# Covering an Aromatic Loop on a Nucleotidyltransferase

The surface covered here is a loop running between two flanking patches of the target. The loop presents a proline and a phenylalanine, framed by arginines and by exposed backbone. On one side lie two tyrosines and a short serine-containing stretch; on the other, a helix offers a histidine, a glutamine and an aspartate. A binder for this surface therefore meets greasy, aromatic, charged and hydrogen-bonding groups within one footprint.

The target is a nucleotidyltransferase from the Bacteroidota/Chlorobiota group, and the sequence shown may be a single domain of it. The binder is a helical miniprotein of 73 residues. Every structure and every outcome below is computed by a prediction model; none has been measured.

Target sequence: MKELLQYVCSQLEQHQIPYMISGSVAMSVYTVPRFTRDIDLIVVLQEQDAAVLESIFSRGFYFHRPSVDEEISRSGFFNVIDDSSGYKIDFVLRKQEPFRQIEFERKRRDIVYGIEAWVVSVEDLILSKIIWIQDYQSGQQKVDIEHLIADNELDMNYINEWVNRLNLNTFNLL

Starting binder sequence: MPTPEEVRALIDELLAAVESVDINDPESVRAFYDGFLGLQDLAARSDELLDALQRQMEQAYRNYPELFRLARQ

The two are predicted to dock like this:
């Protein structure tokens, strides 16, 4: 994890590609670790960045350039697999929705697995997990939300503003 | 390179390892936490091992919440 994050984050920063760590890896900054083989990165990419990514992942990775080109063009997502560890990096294109733009603007510099990186705020990580459970409730996602609330001082006015703007069911977790 | 059985044995010993941590020494706390996260690298290819690691982490968190708060700084 540490060596992979160090490589990926340093290469993205060197090439001035904006990114933010989210998901289970980001949860480990704020509360009890969520162990995963998936590394979720929110990114802002342009069409010309596909060649840069191909160079970064040219050796020791599964990288499928045609899929990457397609997903950049439609603001989708794609993955890259580190062959040595089996960790999967999920590159998610930042969406145009107001919450996703503000979430990305609010990214923080912090220590993630012993390296300095850009990571989602704790409030926005909670909101993202609440958005995730709207279709059906996951027991694990609820436990994750409870741990994030218990272990952090939160801007509840900010969280409640977005709950209202997005019409979210909080399932009494807040 | 440890075997899956050796990795599982390390995971099963996590709660005992917590008891040897010196909570008044930041380097002892960090070394434990980094060692715990390092088991994820050994378990990364096995859903069974990741689930076992998660269960042990959750139990250690419930039993020693102050330790985990200190480890995050």
């Amino acid at each position: 994890m540490k060596e992979l994050l160090q490589y990926v984050c340093s290469q993205l920063e060197q090439h001035q590609i904006p990114y933010m760590i989210s998901g289970s890896v980001a949860m480990s900054v704020y509360t009890v670790p969520r162990f995963t083989r998936d590394i979720d990165l929110i990114v802002v990419l342009q069409e010309q960045d596909a060649a840069v990514l191909e160079s970064i992942f040219s050796r020791g990775f599964y990288f499928h350039r045609p899929s990457v080109d397609e997903e950049i063009s439609r603001s989708g997502f794609f993955n890259v697999i580190d062959d040595s560890s089996g960790y999967k990096i999920d590159f998610v294109l930042r969406k145009q929705e107001p919450f996703r733009q503000i979430e990305f603007e609010r990214k923080r510099r912090d220590i993630v697995y012993g390296i300095e990186a850009w990571v989602v705020s704790v409030e926005d990580l909670i909101l993202s997990k609440i958005i995730w459970i709207q279709d059906y409730q996951s027991g694990q996602q609820k436990v994750d939300i409870e741990h994030l609330i218990a272990d952090n001082e939160l801007d509840m006015n900010y969280i409640n503003e977005w709950v209202n703007r997005l019409n979210l069911n909080t399932f009494n977790l807040l | 390179m440890p075997t899956p059985e050796e990795v599982r044995a390390l995971i099963d010993e996590l709660l005992a390892a917590v008891e040897s941590v010196d909570i008044n020494d930041p380097e002892s706390v960090r070394a434990f936490y980094d060692g715990f996260l390092g088991l994820q690298d050994l378990a990364a290819r096995s859903d069974e091992l990741l689930d076992a690691l998660q269960r042990q982490m959750e139990q250690a968190y419930r039993n020693y919440p102050e330790l985990f708060r200190l480890a995050r700084q």

In the starting model, binder helices 2 and 3 do most of the work. From helix 2, Y33, F36 and L37 cover target P33 and F35, while Q40 and D41 supply hydrogen bonds. From helix 3, L53 and M57 add greasy contact with F35, Q54 bonds to the loop's backbone, and D47 and E58 pair with the target arginines R37 and R34. Y61 and, from helix 4, R72 reach the target's D151. This design is the first lead, and each step below changes one binder residue.

## R45->K

R45->K appears inconsequential for binding in the prediction, and the current lead keeps R45. The residue sits in the loop between binder helices 2 and 3. Arginine's side chain hydrogen-bonds to the backbone of target D83 and S84. Lysine keeps the bond to S84 and lies against S85 and G86 instead of bonding to D83. Both side chains are long and positively charged, which probably explains why the exchange costs so little.

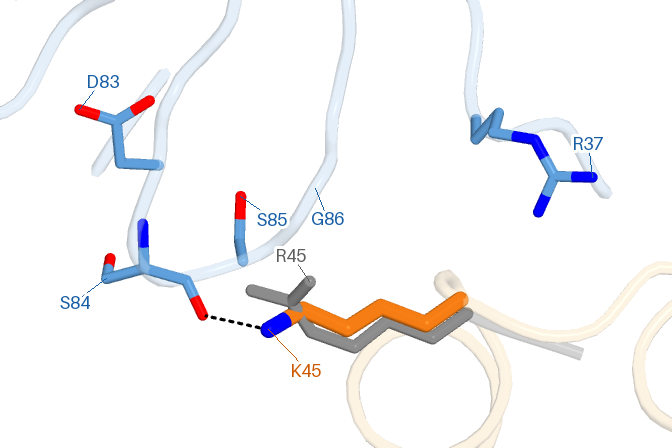
Close-up of R45->K, with the old side chain in gray, the new one in orange, and target residues R37, D83, S84, S85 and G86 in blue. In every panel, a dashed line is a polar contact in that particular model; the description keeps to bonds found in a majority of the models.

## L53->F

For the L53->F variant, the predicted binding affinity declines, so L53 stays in the current lead. This helix 3 residue rests on target F35, and phenylalanine still does so. The differences lie around it: binder Y33 and L37 lose their contact with target P33, and R45 loses its bond to the backbone of D83. F36, L50 and Y61 pick up new contacts, evidently without making up the difference. The bulkier ring may be disturbing its neighbors, though the contacts alone do not prove it.

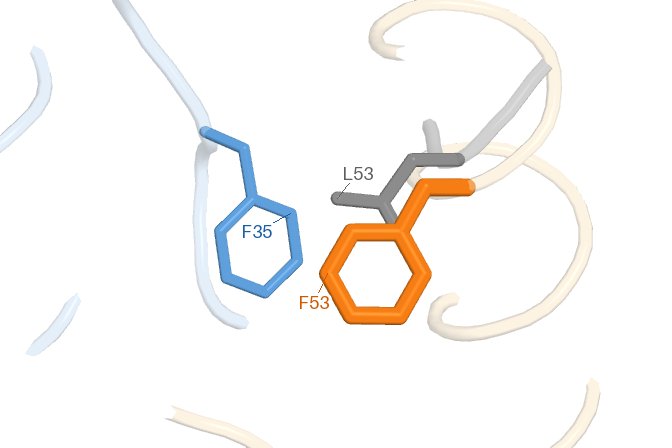
Close-up of L53->F beside target residue F35.

## Q54->M

Flag on Q54->M: a possible affinity loss, by the model's estimate, and the current lead is unchanged. Q54, on helix 3, hydrogen-bonds through its side chain to the backbone of target P33 and F35, and also bonds to and lies against R34. Methionine has no confidently predicted placement here. It is similar in length but cannot replace glutamine's hydrogen bonds, which is the likely reason for the decline.

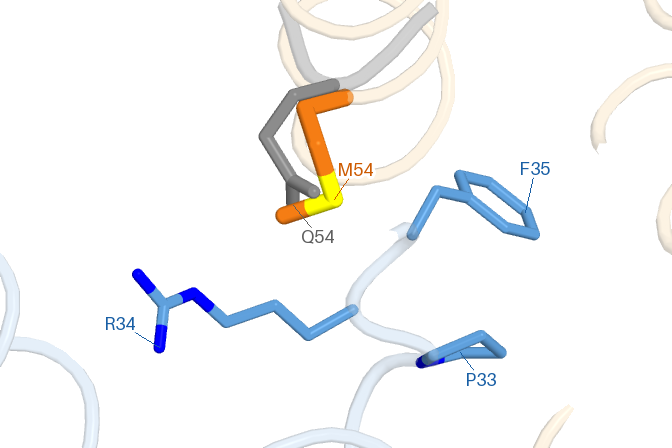
Close-up of Q54->M with target residues P33, R34 and F35.

## R45->Y

In the R45->Y variant, the predicted bond with the target is about as strong as in the current lead, which still keeps arginine. Tyrosine gives up both hydrogen bonds to the backbone of target D83 and S84 and makes only slight contact with R37. Together with the lysine result, this suggests that the loop position tolerates varied chemistry and that arginine's bonds there, though visible in the model, contribute little to the predicted affinity.

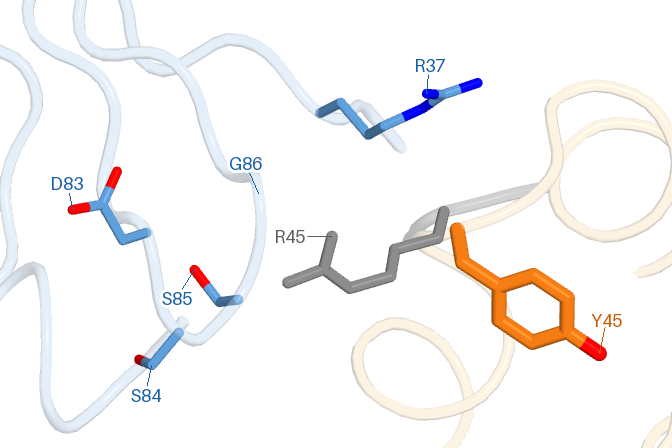
Close-up of R45->Y with target residues R37, D83, S84, S85 and G86.

## Q40->P

With Q40->P introduced, the predicted affinity of the binder for the target falls heavily, and the replacement is not carried forward. Q40 lies within helix 2, where it touches target F35 and hydrogen-bonds to Y113 and to the backbone of T36. Proline's position is not confidently predicted. Its side chain cannot form those bonds, and its ring is poorly suited to the interior of a helix, so the damage probably extends beyond one lost side chain.

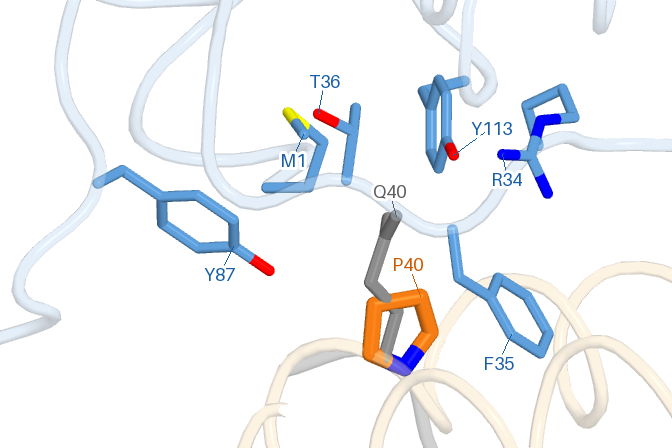
Close-up of Q40->P with target residues M1, R34, F35, T36, Y87 and Y113.

## L50->Y

What L50->Y does to predicted binding is weaken it, and L50 remains in the current lead. In helix 3, this leucine only grazes target F35 and R37, so little direct contact is at stake. Tyrosine is larger and carries a polar hydroxyl, but the model finds no reliable position for it. A poor fit for the added bulk is plausible; the contacts themselves do not settle the cause.

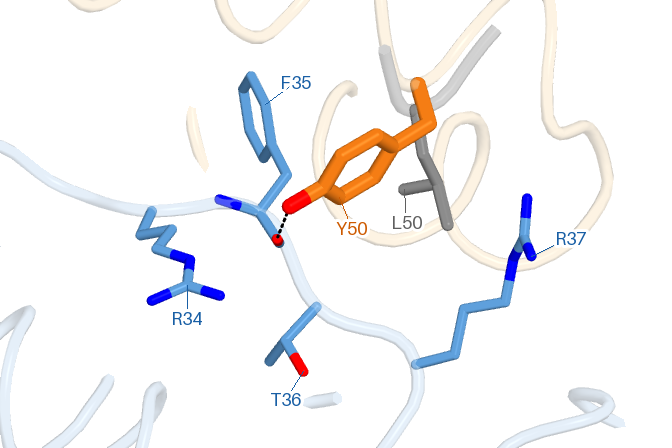
Close-up of L50->Y with target residues R34, F35, T36 and R37.

## E58->Y

E58->Y appears greatly beneficial to binding in the prediction, and Y58 enters the current lead. On helix 3, glutamate forms a salt bridge with target R34. Tyrosine abandons that pairing, covers target V32 and H147, and hydrogen-bonds to Q140. An aromatic side chain with a hydroxyl can combine greasy contact with a polar bond, and here that combination seems to be worth more than the single charge pair.

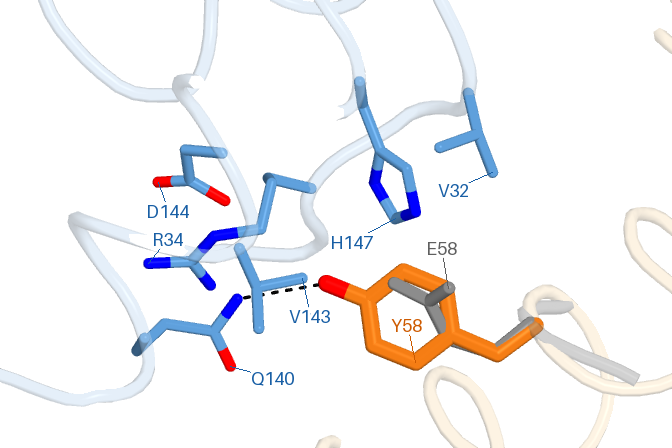
Close-up of E58->Y with target residues V32, R34, Q140, V143, D144 and H147.

## Y58->H

For the Y58->H variant, the predicted binding affinity declines, and the current lead retains its new tyrosine. Histidine still lies against target V32 and H147, but the hydrogen bond to Q140 is gone. Since the greasy contacts persist, the missing bond is a reasonable explanation, along with histidine's smaller, more polar ring. The comparison suggests that tyrosine's advantage at this position is more than simple aromaticity.

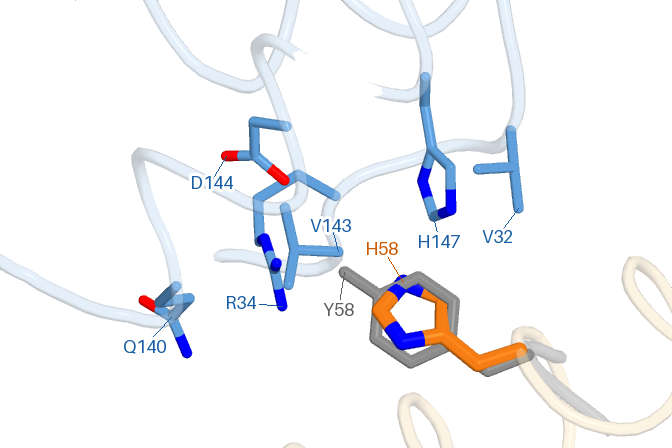
Close-up of Y58->H with target residues V32, R34, Q140, V143, D144 and H147.

## S46->F

Flag on S46->F: a possible large affinity loss, as modelled, so S46 stays. This small loop residue scarcely meets target R37 to begin with. Phenylalanine settles into no lasting contact with the target, and nearby R45 loses its bond to the backbone of D83. Binder F68 gains contact with P33, which does not rescue the prediction. A large greasy side chain without a partner is a likely liability, although the contacts do not fully account for so steep a drop.

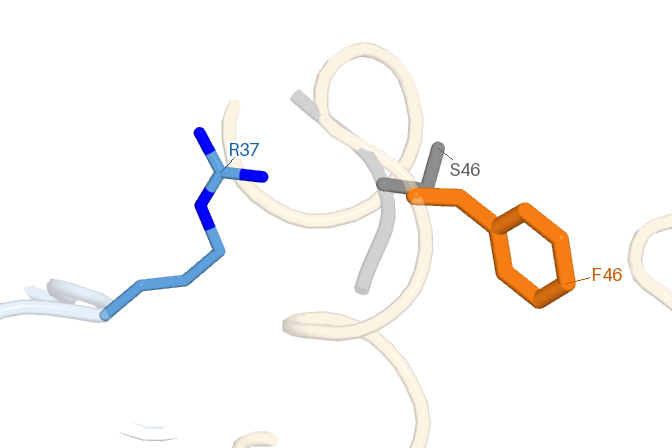
Close-up of S46->F with target residue R37.

## M57->A

In the M57->A variant, the predicted bond with the target is stronger than in the current lead, and A57 is carried forward. Methionine, on helix 3, covers target V32, P33 and F35; alanine keeps only F35. Meanwhile, binder F36 comes to rest on P33, and F68, from helix 4, reaches both V32 and P33. The smaller side chain may leave room for these aromatic residues to approach, so a local loss of contact can accompany an overall gain.

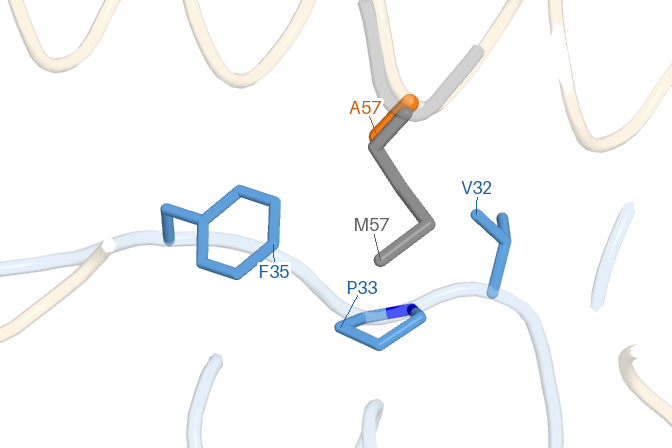
Close-up of M57->A with target residues V32, P33 and F35.

## L53->R

With L53->R introduced, the predicted affinity for the target falls heavily, and the current lead keeps leucine. L53 lies against target F35, a greasy aromatic surface. Arginine has no confidently modelled position. Placing a long, charged side chain where leucine meets a phenylalanine is a probable mismatch, and the decline is larger than the one predicted earlier for phenylalanine at this position.

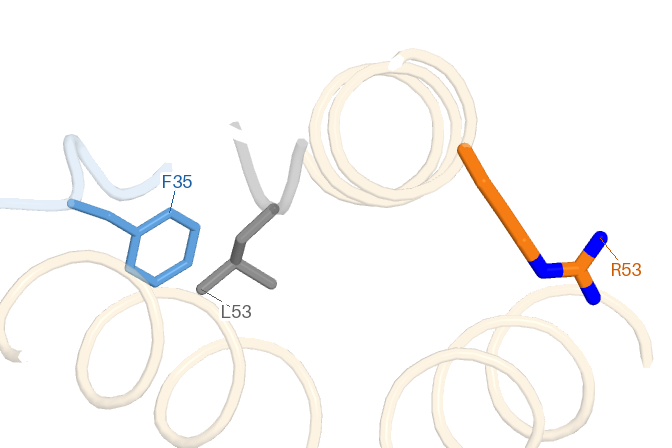
Close-up of L53->R beside target residue F35, with the variant laid onto the earlier design's pose.

## F36->M

What F36->M does to predicted binding is strengthen it, and M36 joins the current lead. The residue sits on helix 2 and touches target P33 and F35 both before and after the replacement. What changes is nearby: binder L50 now makes firm contact with target F35 and T36. Methionine is flexible as well as greasy, which may let it keep its own contacts while its neighbor settles closer.

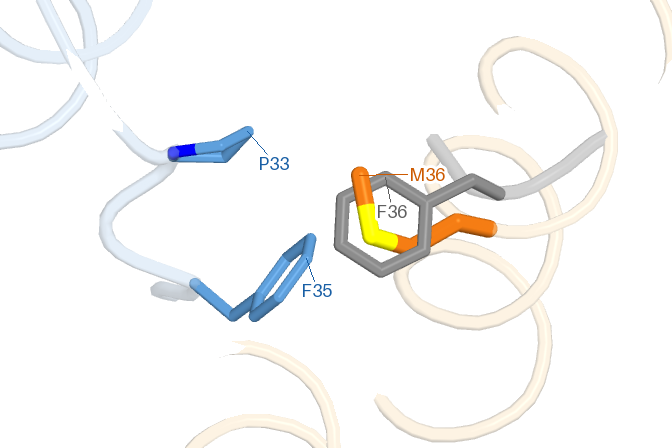
Close-up of F36->M with target residues P33 and F35.

## Y61->L

Y61->L appears detrimental to binding in the prediction, and Y61 is retained. This helix 3 tyrosine covers target V32, H147 and D151, and hydrogen-bonds to D151. Leucine only grazes V32. Binder R72 also loses its salt bridge with D151, turning instead to the backbone of T31, and L37 loses contact with P33. Leucine has no hydroxyl to offer the aspartate, which probably accounts for part of the loss.

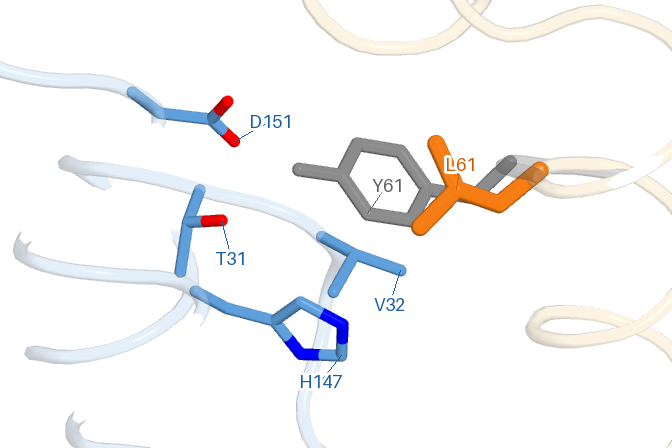
Close-up of Y61->L with target residues T31, V32, H147 and D151.

## Y33->V

For the Y33->V variant, the predicted binding affinity declines, and the current lead is unchanged. Y33, on helix 2, lies against target P33. Valine holds no lasting contact with the target, and three neighbors also lose ground: M36 with P33, Q40 with Y87, and L50 with F35. Valine is probably too small to cover the proline as the aromatic ring does.

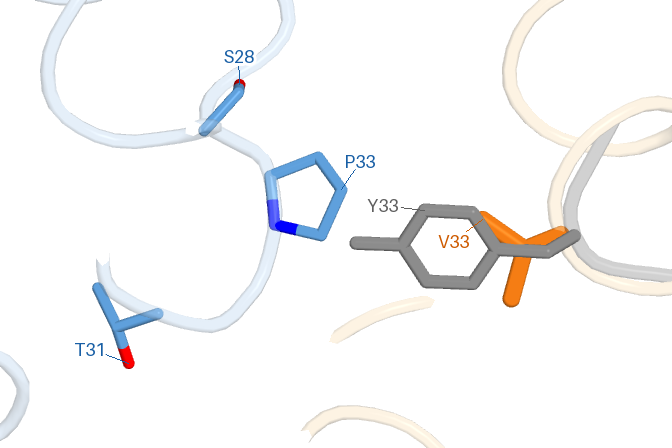
Close-up of Y33->V with target residues S28, T31 and P33.

## D47->E

Flag on D47->E: a possible no-op for affinity, according to the model, and D47 stays. At this helix 3 position, aspartate forms a salt bridge with target R37. Glutamate has the same charge but barely meets that arginine, and the hydrogen bond from binder A44's backbone to R37 also disappears. The contacts do not explain why so little changes; perhaps this charge pair carries limited weight in the prediction.

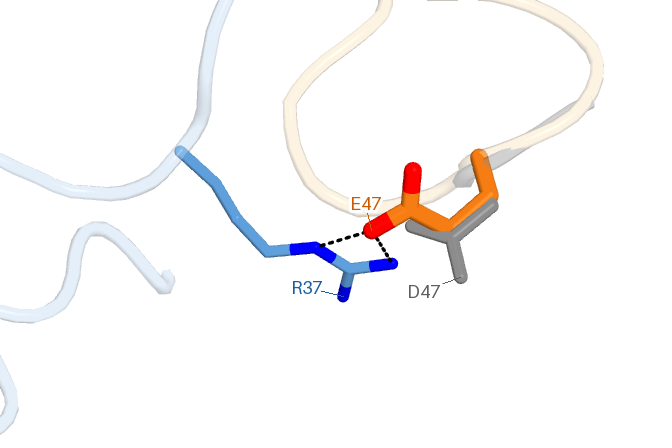
Close-up of D47->E with target residue R37.

## Q40->M

In the Q40->M variant, the predicted bond with the target is about as strong as in the current lead, which keeps glutamine. Glutamine touches target F35 and Y87 while hydrogen-bonding to Y113 and to the backbone of T36. Methionine gives up both bonds and covers M1, F35 and Y113 instead. Greasy contact appears able to compensate for the lost polar contacts here.

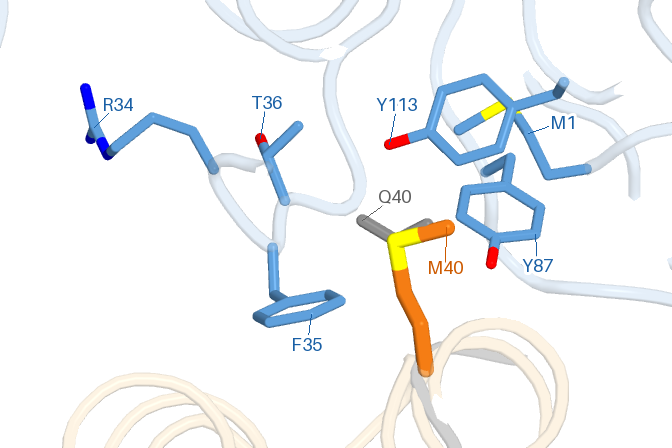
Close-up of Q40->M with target residues M1, R34, F35, T36, Y87 and Y113.

## Y33->W

With Y33->W introduced, the predicted affinity for the target holds steady, and Y33 remains in the current lead. Tryptophan rests on target P33 just as tyrosine does. Set beside the valine result, this suggests that the position needs a broad aromatic side chain more than it needs tyrosine in particular.

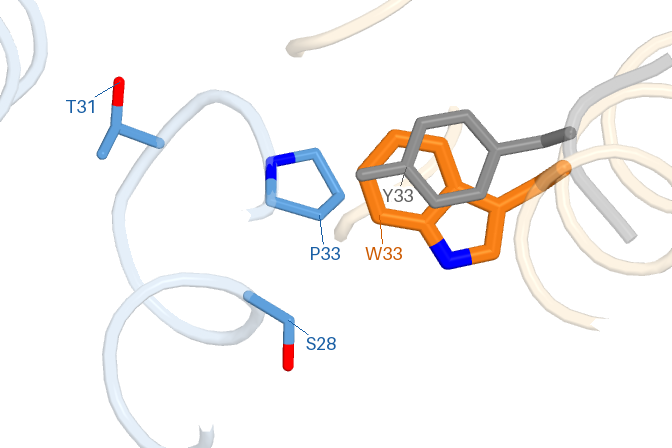
Close-up of Y33->W with target residues S28, T31 and P33.

## Q40->P in the updated lead

What Q40->P does to predicted binding is weaken it severely, and glutamine stays. This time proline does touch target F35, but the bonds to Y113 and the backbone of T36 are lost. So are A44's backbone bond to R37 and its contact with Y87, while Y33 gains a bond to the backbone of S28. Because methionine is tolerated without glutamine's bonds, proline's poor fit within a helix is the likelier problem.

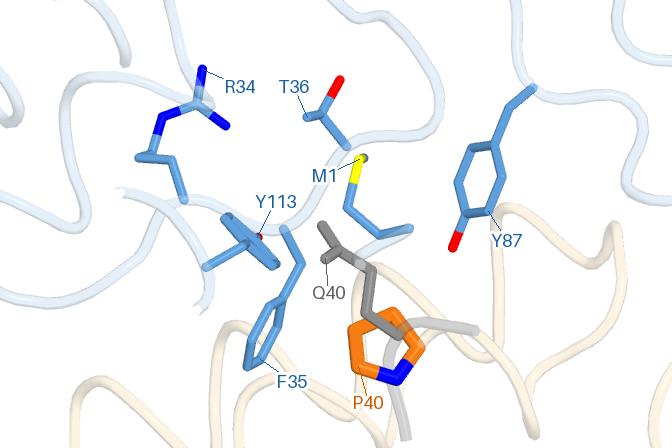
Close-up of Q40->P in the updated lead, with target residues M1, R34, F35, T36, Y87 and Y113.

## The strongest predicted design

The best design overall carries F36->M, M57->A and E58->Y, and its predicted binding is far stronger than that of the starting design.

Final binder sequence: MPTPEEVRALIDELLAAVESVDINDPESVRAFYDGMLGLQDLAARSDELLDALQRQAYQAYRNYPELFRLARQ

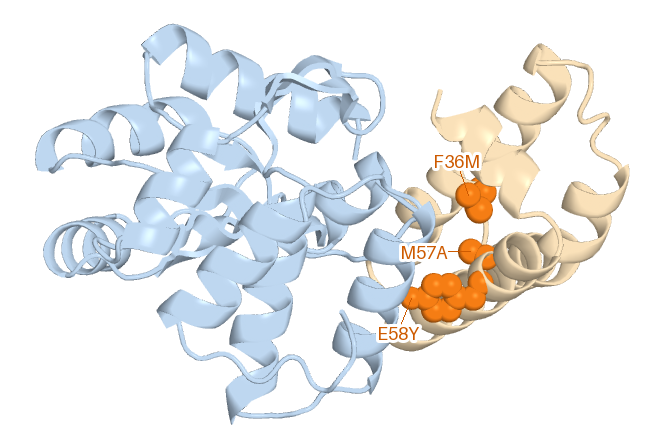
The whole final complex, with the target in pale blue, the binder in pale orange, and the side chains that differ from the start shown as orange spheres.

## What this target wants from a binder

The predictions favor close, greasy coverage of target P33 and F35. At binder position 33, a broad aromatic suits the proline: tyrosine and tryptophan perform alike, while valine falls short. At 53, leucine is favored against F35; phenylalanine is worse and arginine much worse. Methionine at 36 and alanine at 57 are each preferred to the original residue, perhaps because they let neighboring side chains settle better.

Toward the target's H147 helix, the predictions favor tyrosines that pair ring contact with a hydrogen bond. Y58 reaches Q140 and outperforms both glutamate and histidine; Y61 reaches D151 and outperforms leucine. At 54, glutamine's bonds to the loop backbone appear worth keeping, since methionine weakens the prediction.

Other positions are more forgiving. Position 45 accepts arginine, lysine or tyrosine, position 47 accepts aspartate or glutamate, and position 40 accepts glutamine or methionine. A visible hydrogen bond or salt bridge is therefore not always decisive.

The predictions advise against proline at 40, a large aromatic at loop position 46, and tyrosine at 50, where the reason remains uncertain. The broader lesson is to match the greasy loop first, add polar groups where they find partners, and judge each replacement by its neighbors as well as by its own contacts.